Nanobody design against a Tannerella muconolactone isomerase domain-containing protein

The site on this Tannerella muconolactone isomerase domain-containing protein mixes hydrophobic and charged side chains across helix, strand and loop. A binder has to cover the nonpolar surface while leaving neighbouring charges either paired or in water.

Target sequence: MTEYYLLECMIPDELPDKQFVESTKALLSFSRLMKCPCRQVQGENYWLVELPADQYAFCEAINAFEAFCPLYQIAHSLQYYPVETCPIRVK

Starting nanobody (VHH): QVQLAETGGGLVQPGGARTLSCAASESSFRIILMGWYRQAPGKPRELVAEIVNNRAADYGDSLKGRFTISRDNAANTVNLQMNNLAPEDTALYYCNAFIWRGGTVGEYWGQGTQVTVSS

Here is the predicted structure of the unmutated complex.
């Protein structure tokens, strides 16, 4: 069974505009640095970040995002998806 | 390749107004965040304004109120309205964008447009 994980990131709507912009830019920049592609989904404040399938790369990525997200008030949750329903790779 | 083109620069009198525009060269991608930075000679580049969709905008210190950023998604452009300009606003103004294309997000910069406020 082929599986992978997405990190759901949410930037709270109640943040002041300055913080909302800063957190959005930080997430985009960090996603690029970590080479973990991201896609904006339902609502303007929700993001799905593709995590590596390789065991060691996965652990490195998740640890990095767990340290990163609180710095910018980004809520995060690890999500599991079967390959055929992946929101990033559909369409 | 994505290219950003700035327009609207030039000479303006103190107290005057100017609108800068930035357009992306292609429409086959999604623009996530766009904004303006400026650099005066001998100074570091600094944030002027940036906007996420039409949801949230951020401004450099003391620029909110004088400067207003807005986005026209249909025209794929971002505009910077600058009011009550002073000589300290003289700088090269750069457009910046984060653009989703081909499954990834990239950062792009324009070549810059000069705004000069002469006394």
């Amino acid at each position: 069974m082929t599986e992978y994980y997405l990190l759901e990131c949410m930037i709270p709507d109640e943040l002041p505009d300055k913080q909302f912009v800063e957190s959005t830019k930080a997430l985009l920049s960090f996603s690029r640095l970590m080479k973990c592609p991201c896609r904006q989904v339902q609502g303007e404040n929700y993001w799905l970040v593709e995590l590596p399938a390789d065991q060691y790369a996965f652990c490195e990525a998740i640890n990095a995002f767990e340290a990163f997200c609180p710095l910018y008030q980004i809520a995060h949750s690890l999500q599991y998806y079967p390959v055929e329903t992946c929101p990033i790779r559909v369409k | 390749q994505v290219q950003l083109a700035e327009t609207g620069g030039g000479l303006v009198q103190p107290g005057g107004a100017r609108t800068l525009s930035c357009a992306a060269s292609e429409s086959s991608f999604r623009i996530i965040l766009m904004g303006w930075y400026r650099q005066a000679p001998g100074k570091p580049r600094e944030l002027v304004a940036e906007i996420v969709n039409n949801r949230a905008a951020d401004y450099g210190d003391s620029l909110k109120g004088r400067f207003t950023i807005s986005r026209d998604n249909a025209a794929n452009t971002v505009n910077l309205q600058m009011n009550n300009l002073a000589p300290e606003d003289t700088a090269l103004y750069y457009c910046n964008a984060f653009i989703w294309r081909g499954g990834t997000v990239g950062e792009y910069w324009g070549q810059g447009t000069q705004v000069t406020v002469s006394s």

All structures here, and all judgements of whether binding rises, falls or holds, are computed rather than measured. Numbering runs sequentially along each chain, with no antibody scheme. Mutations are always in the binder, and each round modifies the current lead. Initially that is the starting nanobody, which cannot be placed reliably on the target.

Round 1. Flag on R30E/L33Q/R55K/E107K: predicted affinity loss. The set reverses charges in CDR1 and CDR3, makes a CDR1 leucine polar and exchanges basic residues in CDR2. Neither design docks convincingly, so contacts cannot explain the loss.

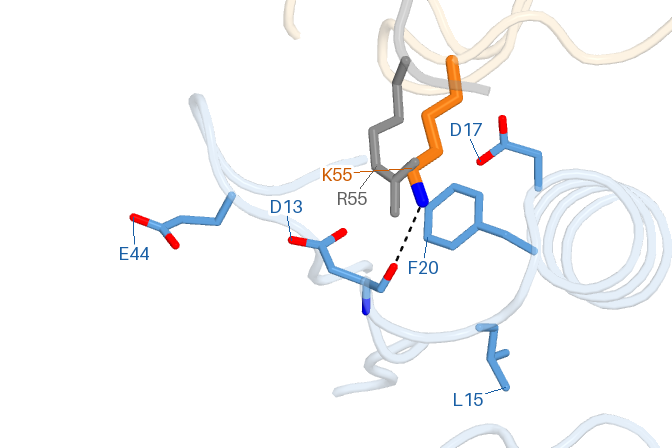
R55K, with the old side chain gray, the new one orange, and target D13, L15, D17, F20 and E44 blue. Throughout, dashed lines are the polar contacts of just the one model drawn; the description keeps to bonds found in a majority of the models.

Round 2. Mutant I32L/A56E/F98Y; predicted target binding diminished. CDR1 gets a leucine for an isoleucine, CDR2 a carboxylate and CDR3 a hydroxyl. The binding mode stays unresolved, and the set is dropped.

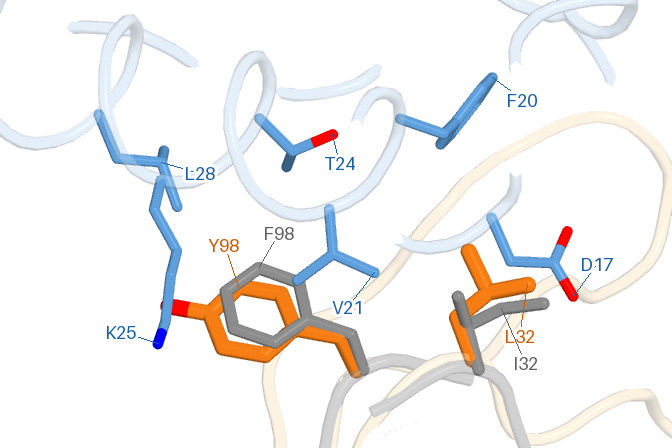
F98Y and I32L near target D17, F20, V21, T24, K25 and L28, with the old binder overlaid on the new pose.

Round 3. L33K/A56S, applied to the starting nanobody, is expected to yield a looser binder. Nonpolar side chains in CDR1 and CDR2 become charged and polar, respectively. There is still no dependable interface to interpret.

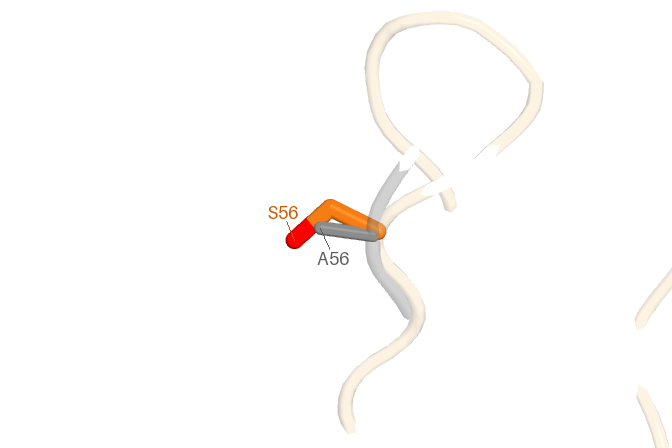
A56S, with the old binder overlaid on the new pose and no target residue close enough to draw.

Round 4. Bearing N53Q/A56R/F98I/V105L, the nanobody is predicted to bind less strongly. Two CDR2 side chains lengthen, while CDR3 loses a ring and enlarges a valine. Placement remains uncertain, and the starting sequence stays the current lead.

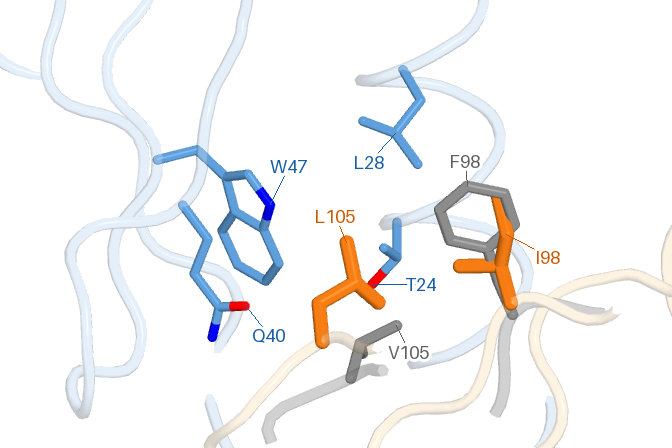
V105L and F98I near target T24, L28, Q40 and W47, with the old binder overlaid on the new pose.

Round 5. Flag on D58N/T104L: predicted affinity gain. A defined complex appears, with N58 in CDR2 against target K18 and V21, and L104 in CDR3 against target P37. Leucine plausibly suits the nonpolar proline ring better than threonine does, but the two mutations cannot be credited separately. Both enter the current lead.

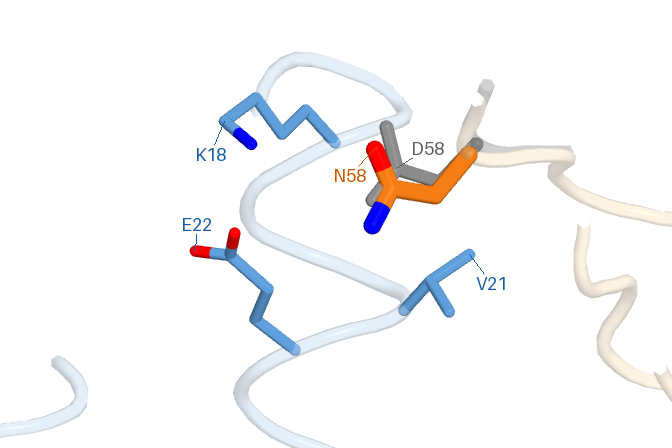
D58N beside target K18, V21 and E22.

Round 6. Mutant E50R/N58P/F98W/L104F; predicted binding sharply diminished. In the current lead, CDR2's E50 rests on target V21 and forms a salt bridge with target K25, while CDR3's F98 lies against target K25 and L28. The variant no longer docks reliably, which also puts the contacts from positions 58 and 104 in doubt. Arginine facing lysine is a likely liability, and proline may strain the backbone.

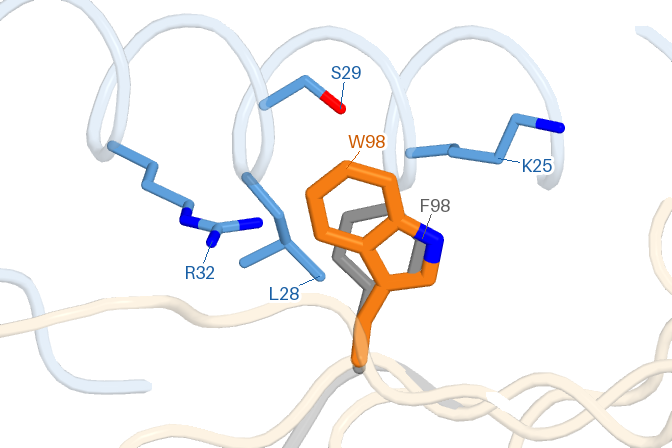
F98W near target K25, L28, S29 and R32, with the variant overlaid on the earlier design's pose.

Round 7. L33P/N53F, applied to the current lead, yields a much looser binder in the model. Beforehand, L33 in CDR1 contacts target K25 and N53 in CDR2 contacts target E44; afterwards no placement is trustworthy. Proline may distort CDR1, and a phenyl ring is probably a poor neighbour for a carboxylate.

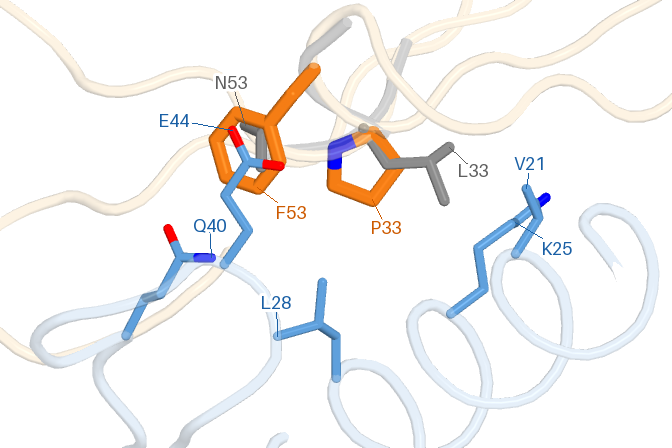
L33P and N53F with target V21, K25, L28, Q40 and E44.

Round 8. Bearing A56L/F98W, the nanobody is predicted to bind far less strongly. A56 in CDR2 fits against target D17 and F20, and F98 against target K25 and L28. With both enlarged, the defined complex disappears. Crowding is a possible cause, though this round alone cannot locate it.

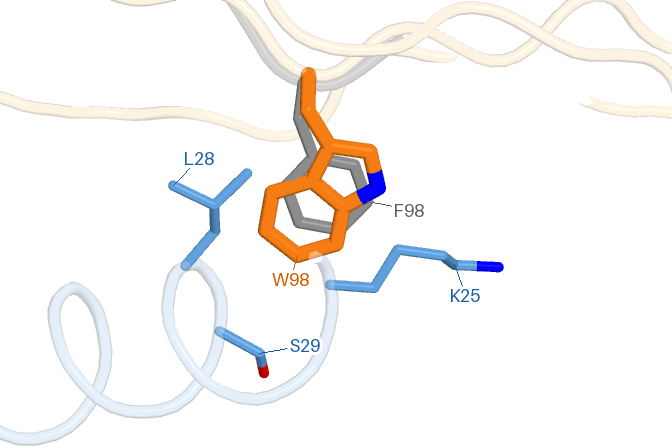
F98W with target K25, L28 and S29.

Round 9. Flag on F98W/G106D: computed affinity gain. W98 covers target K25 and L28 as phenylalanine did, with a broader ring. CDR3 position 106 only grazes target R32 before and after, although aspartate offers a complementary charge. Both are kept. Since tryptophan is acceptable here, its companions look the likelier culprits in rounds 6 and 8.

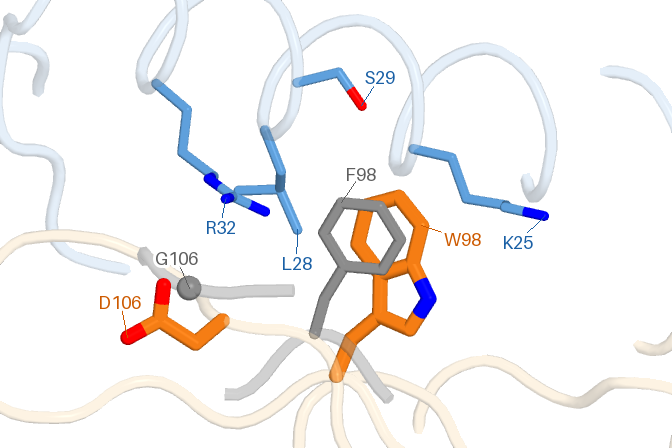
F98W and G106D with target K25, L28, S29 and R32.

Round 10. Mutant V52I/N58W/D106S; modelled binding greatly diminished. In CDR2, I52 adds target F20 to valine's contacts with V21 and T24, while W58 keeps target K18 but loses V21. Binder A56 parts from target F20, and binder R55 gains a salt bridge to target D17. S106 still skims target R32, now without a charge. A poorly fitting tryptophan or the missing carboxylate may outweigh the additions.

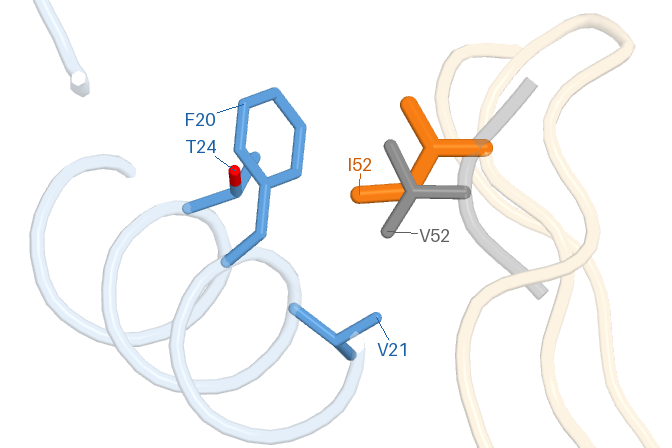
V52I with target F20, V21 and T24.

Round 11. V52I/A57F/W100F/G103A yields a binder predicted to be roughly equivalent to the current lead, and is not retained. I52 keeps target V21 and T24, and F57 stays peripheral. In CDR3, F100 trades tryptophan's hydrogen bond to the target C38 backbone, and its R39 contact, for packing against target L28, C38 and W47. A103 preserves the main-chain hydrogen bond to target C38 and reaches P37. Binder N58 and L104 also gain interactions with target K18 and K35, respectively. The changes may offset one another, and V52I alone seems unlikely to explain round 10.

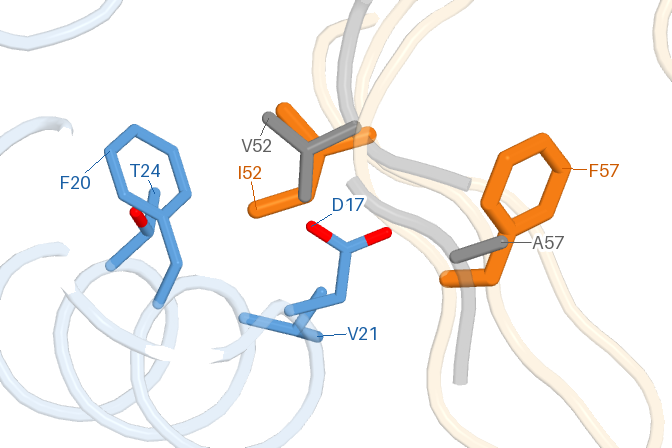
V52I and A57F with target D17, F20, V21 and T24.

Round 12. Bearing R30Q/A57L, the nanobody is expected to bind less strongly. Q30 maintains arginine's hydrogen bond to target Q40. L57 presses on target D17, K18 and V21, which alanine only brushes, and binder R55 engages target L15 and D17. However, binder A56 loses target D17 and F20, and binder N58 loses target K18. The leucine may gain its contacts by displacing its neighbours.

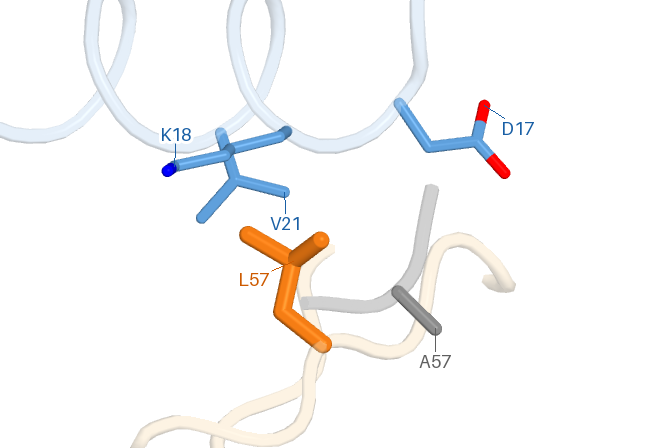
A57L with target D17, K18 and V21.

Round 13. Flag on N53L/V105F: predicted affinity loss. L53 still meets target E44 but cannot make asparagine's hydrogen bond to it. In CDR3, F105 extends valine's contact with target L28 to C38 and W47. Either the lost polar partner or the added bulk could be responsible.

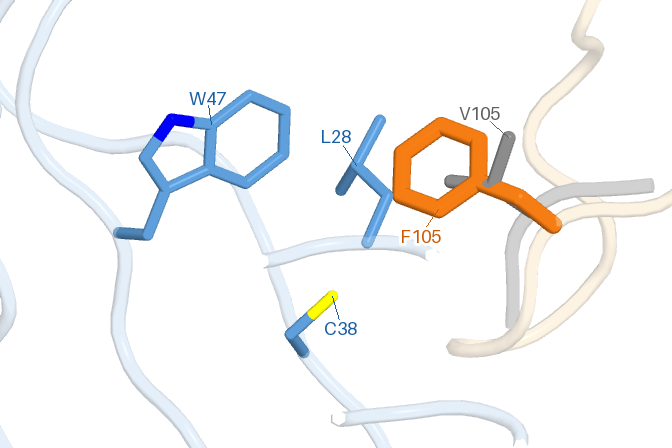
V105F with target L28, C38 and W47.

Round 14. Mutant N58D/W100L/L104F; predicted binding enhanced. The restored D58 keeps its packing and forms a salt bridge with target K18, despite the like charge of target E22 nearby. L100 gives up the hydrogen bond to target C38 and makes only glancing contacts. F104 spreads from target P37 onto R32, K35 and C36, and the binder V105 backbone gains a hydrogen bond to target R32. These additions plausibly outweigh the loss, and all three mutations carry forward.

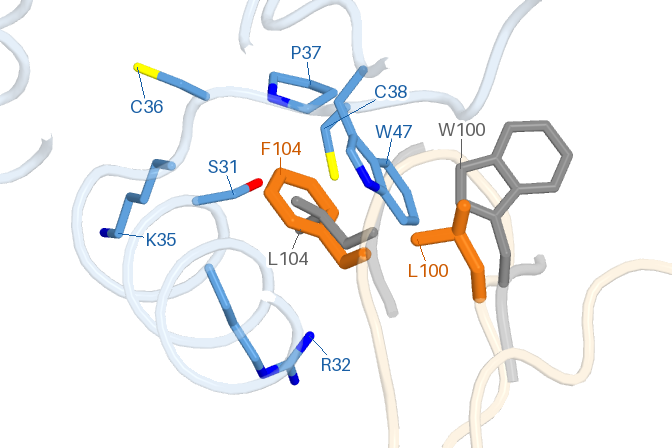
L104F and W100L with target S31, R32, K35, C36, P37, C38 and W47.

Round 15. W98F/F104I/D106G, applied to this new lead, yields a far looser binder by prediction. F98 retains target K25 and L28, but I104 reaches only target P37. G106 abolishes the salt bridge that D106 by now makes with target R32. Binder E107 takes over that pairing, binder V105 swaps its hydrogen bond to R32 for packing, and binder E50 stops packing against target K25. A poorer fit around target R32 and the adjoining loop is a reasonable reading.

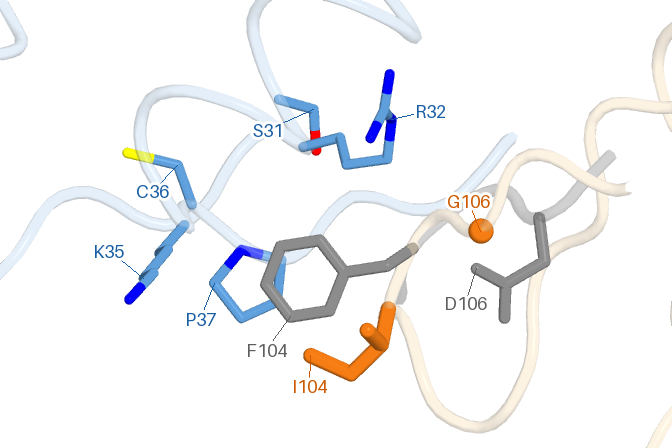
F104I and D106G with target S31, R32, K35, C36 and P37.

Round 16. Bearing L33I/N54G/R55G/F104L, the nanobody is predicted to bind more strongly, and becomes the current lead. I33 keeps target K25. G54 comes just within reach of target E44, while G55 forfeits arginine's salt bridge to target D13 and its F20 contact. L104 holds only target K35 and P37. Elsewhere, binder V52 gains target F20, binder V105 packs against target R32, and binder N53 leaves target E44 to hydrogen-bond with Q40. The glycines may let CDR2 settle better, though no mutation is isolated.

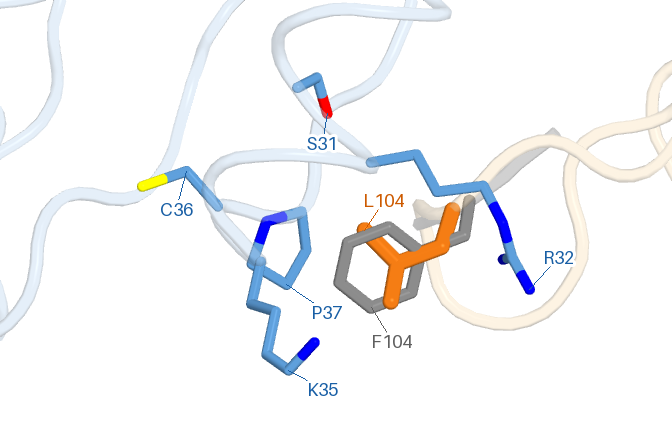
F104L with target S31, R32, K35, C36 and P37.

The best design is that of round 16, predicted to bind far better than the start through a confidently modelled interface. Its net mutations are L33I/N54G/R55G/F98W/W100L/T104L/G106D.

Final sequence: QVQLAETGGGLVQPGGARTLSCAASESSFRIIIMGWYRQAPGKPRELVAEIVNGGAADYGDSLKGRFTISRDNAANTVNLQMNNLAPEDTALYYCNAWILRGGLVDEYWGQGTQVTVSS

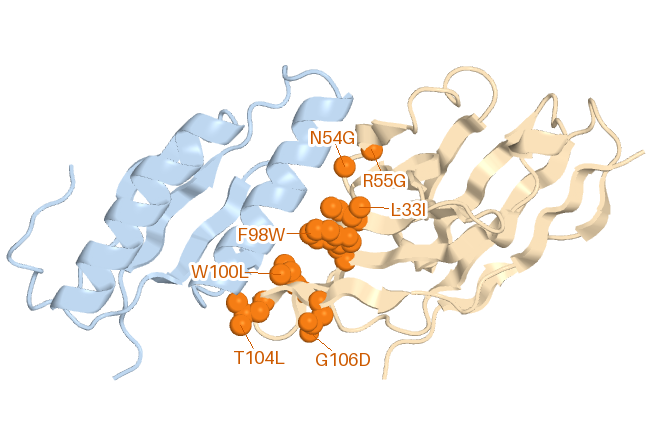
The final complex, with the target pale blue, the binder pale orange and side chains that differ from the start as orange spheres.

The predictions favor a hydrophobic centre bordered by acids. Binder I32, L100 and V105 gather around target L28, with I32 and L100 also reaching W47. Binder W98 spans target K25 and L28, I33 adjoins the same lysine, and V52 covers target F20, V21 and T24. Leucine or phenylalanine at binder position 104 suits the loop around target P37. Binder E50, D58 and D106 pair with target K25, K18 and R32, respectively. Polar R30 and N53 on the binder hydrogen-bond to target Q40, and the binder backbone at 57, 103 and 105 bonds to target D17, C38 and R32.

They also favor small residues at binder positions 54 to 57. With the caution that every mutation is tested in company, they argue against proline at 33 or 58, a positive charge at 50, hydrophobic residues at 53, bulk at 56 or 58, and removing the acid at 106. Extra contacts from a larger side chain do not by themselves imply better predicted binding, especially when its neighbours lose theirs.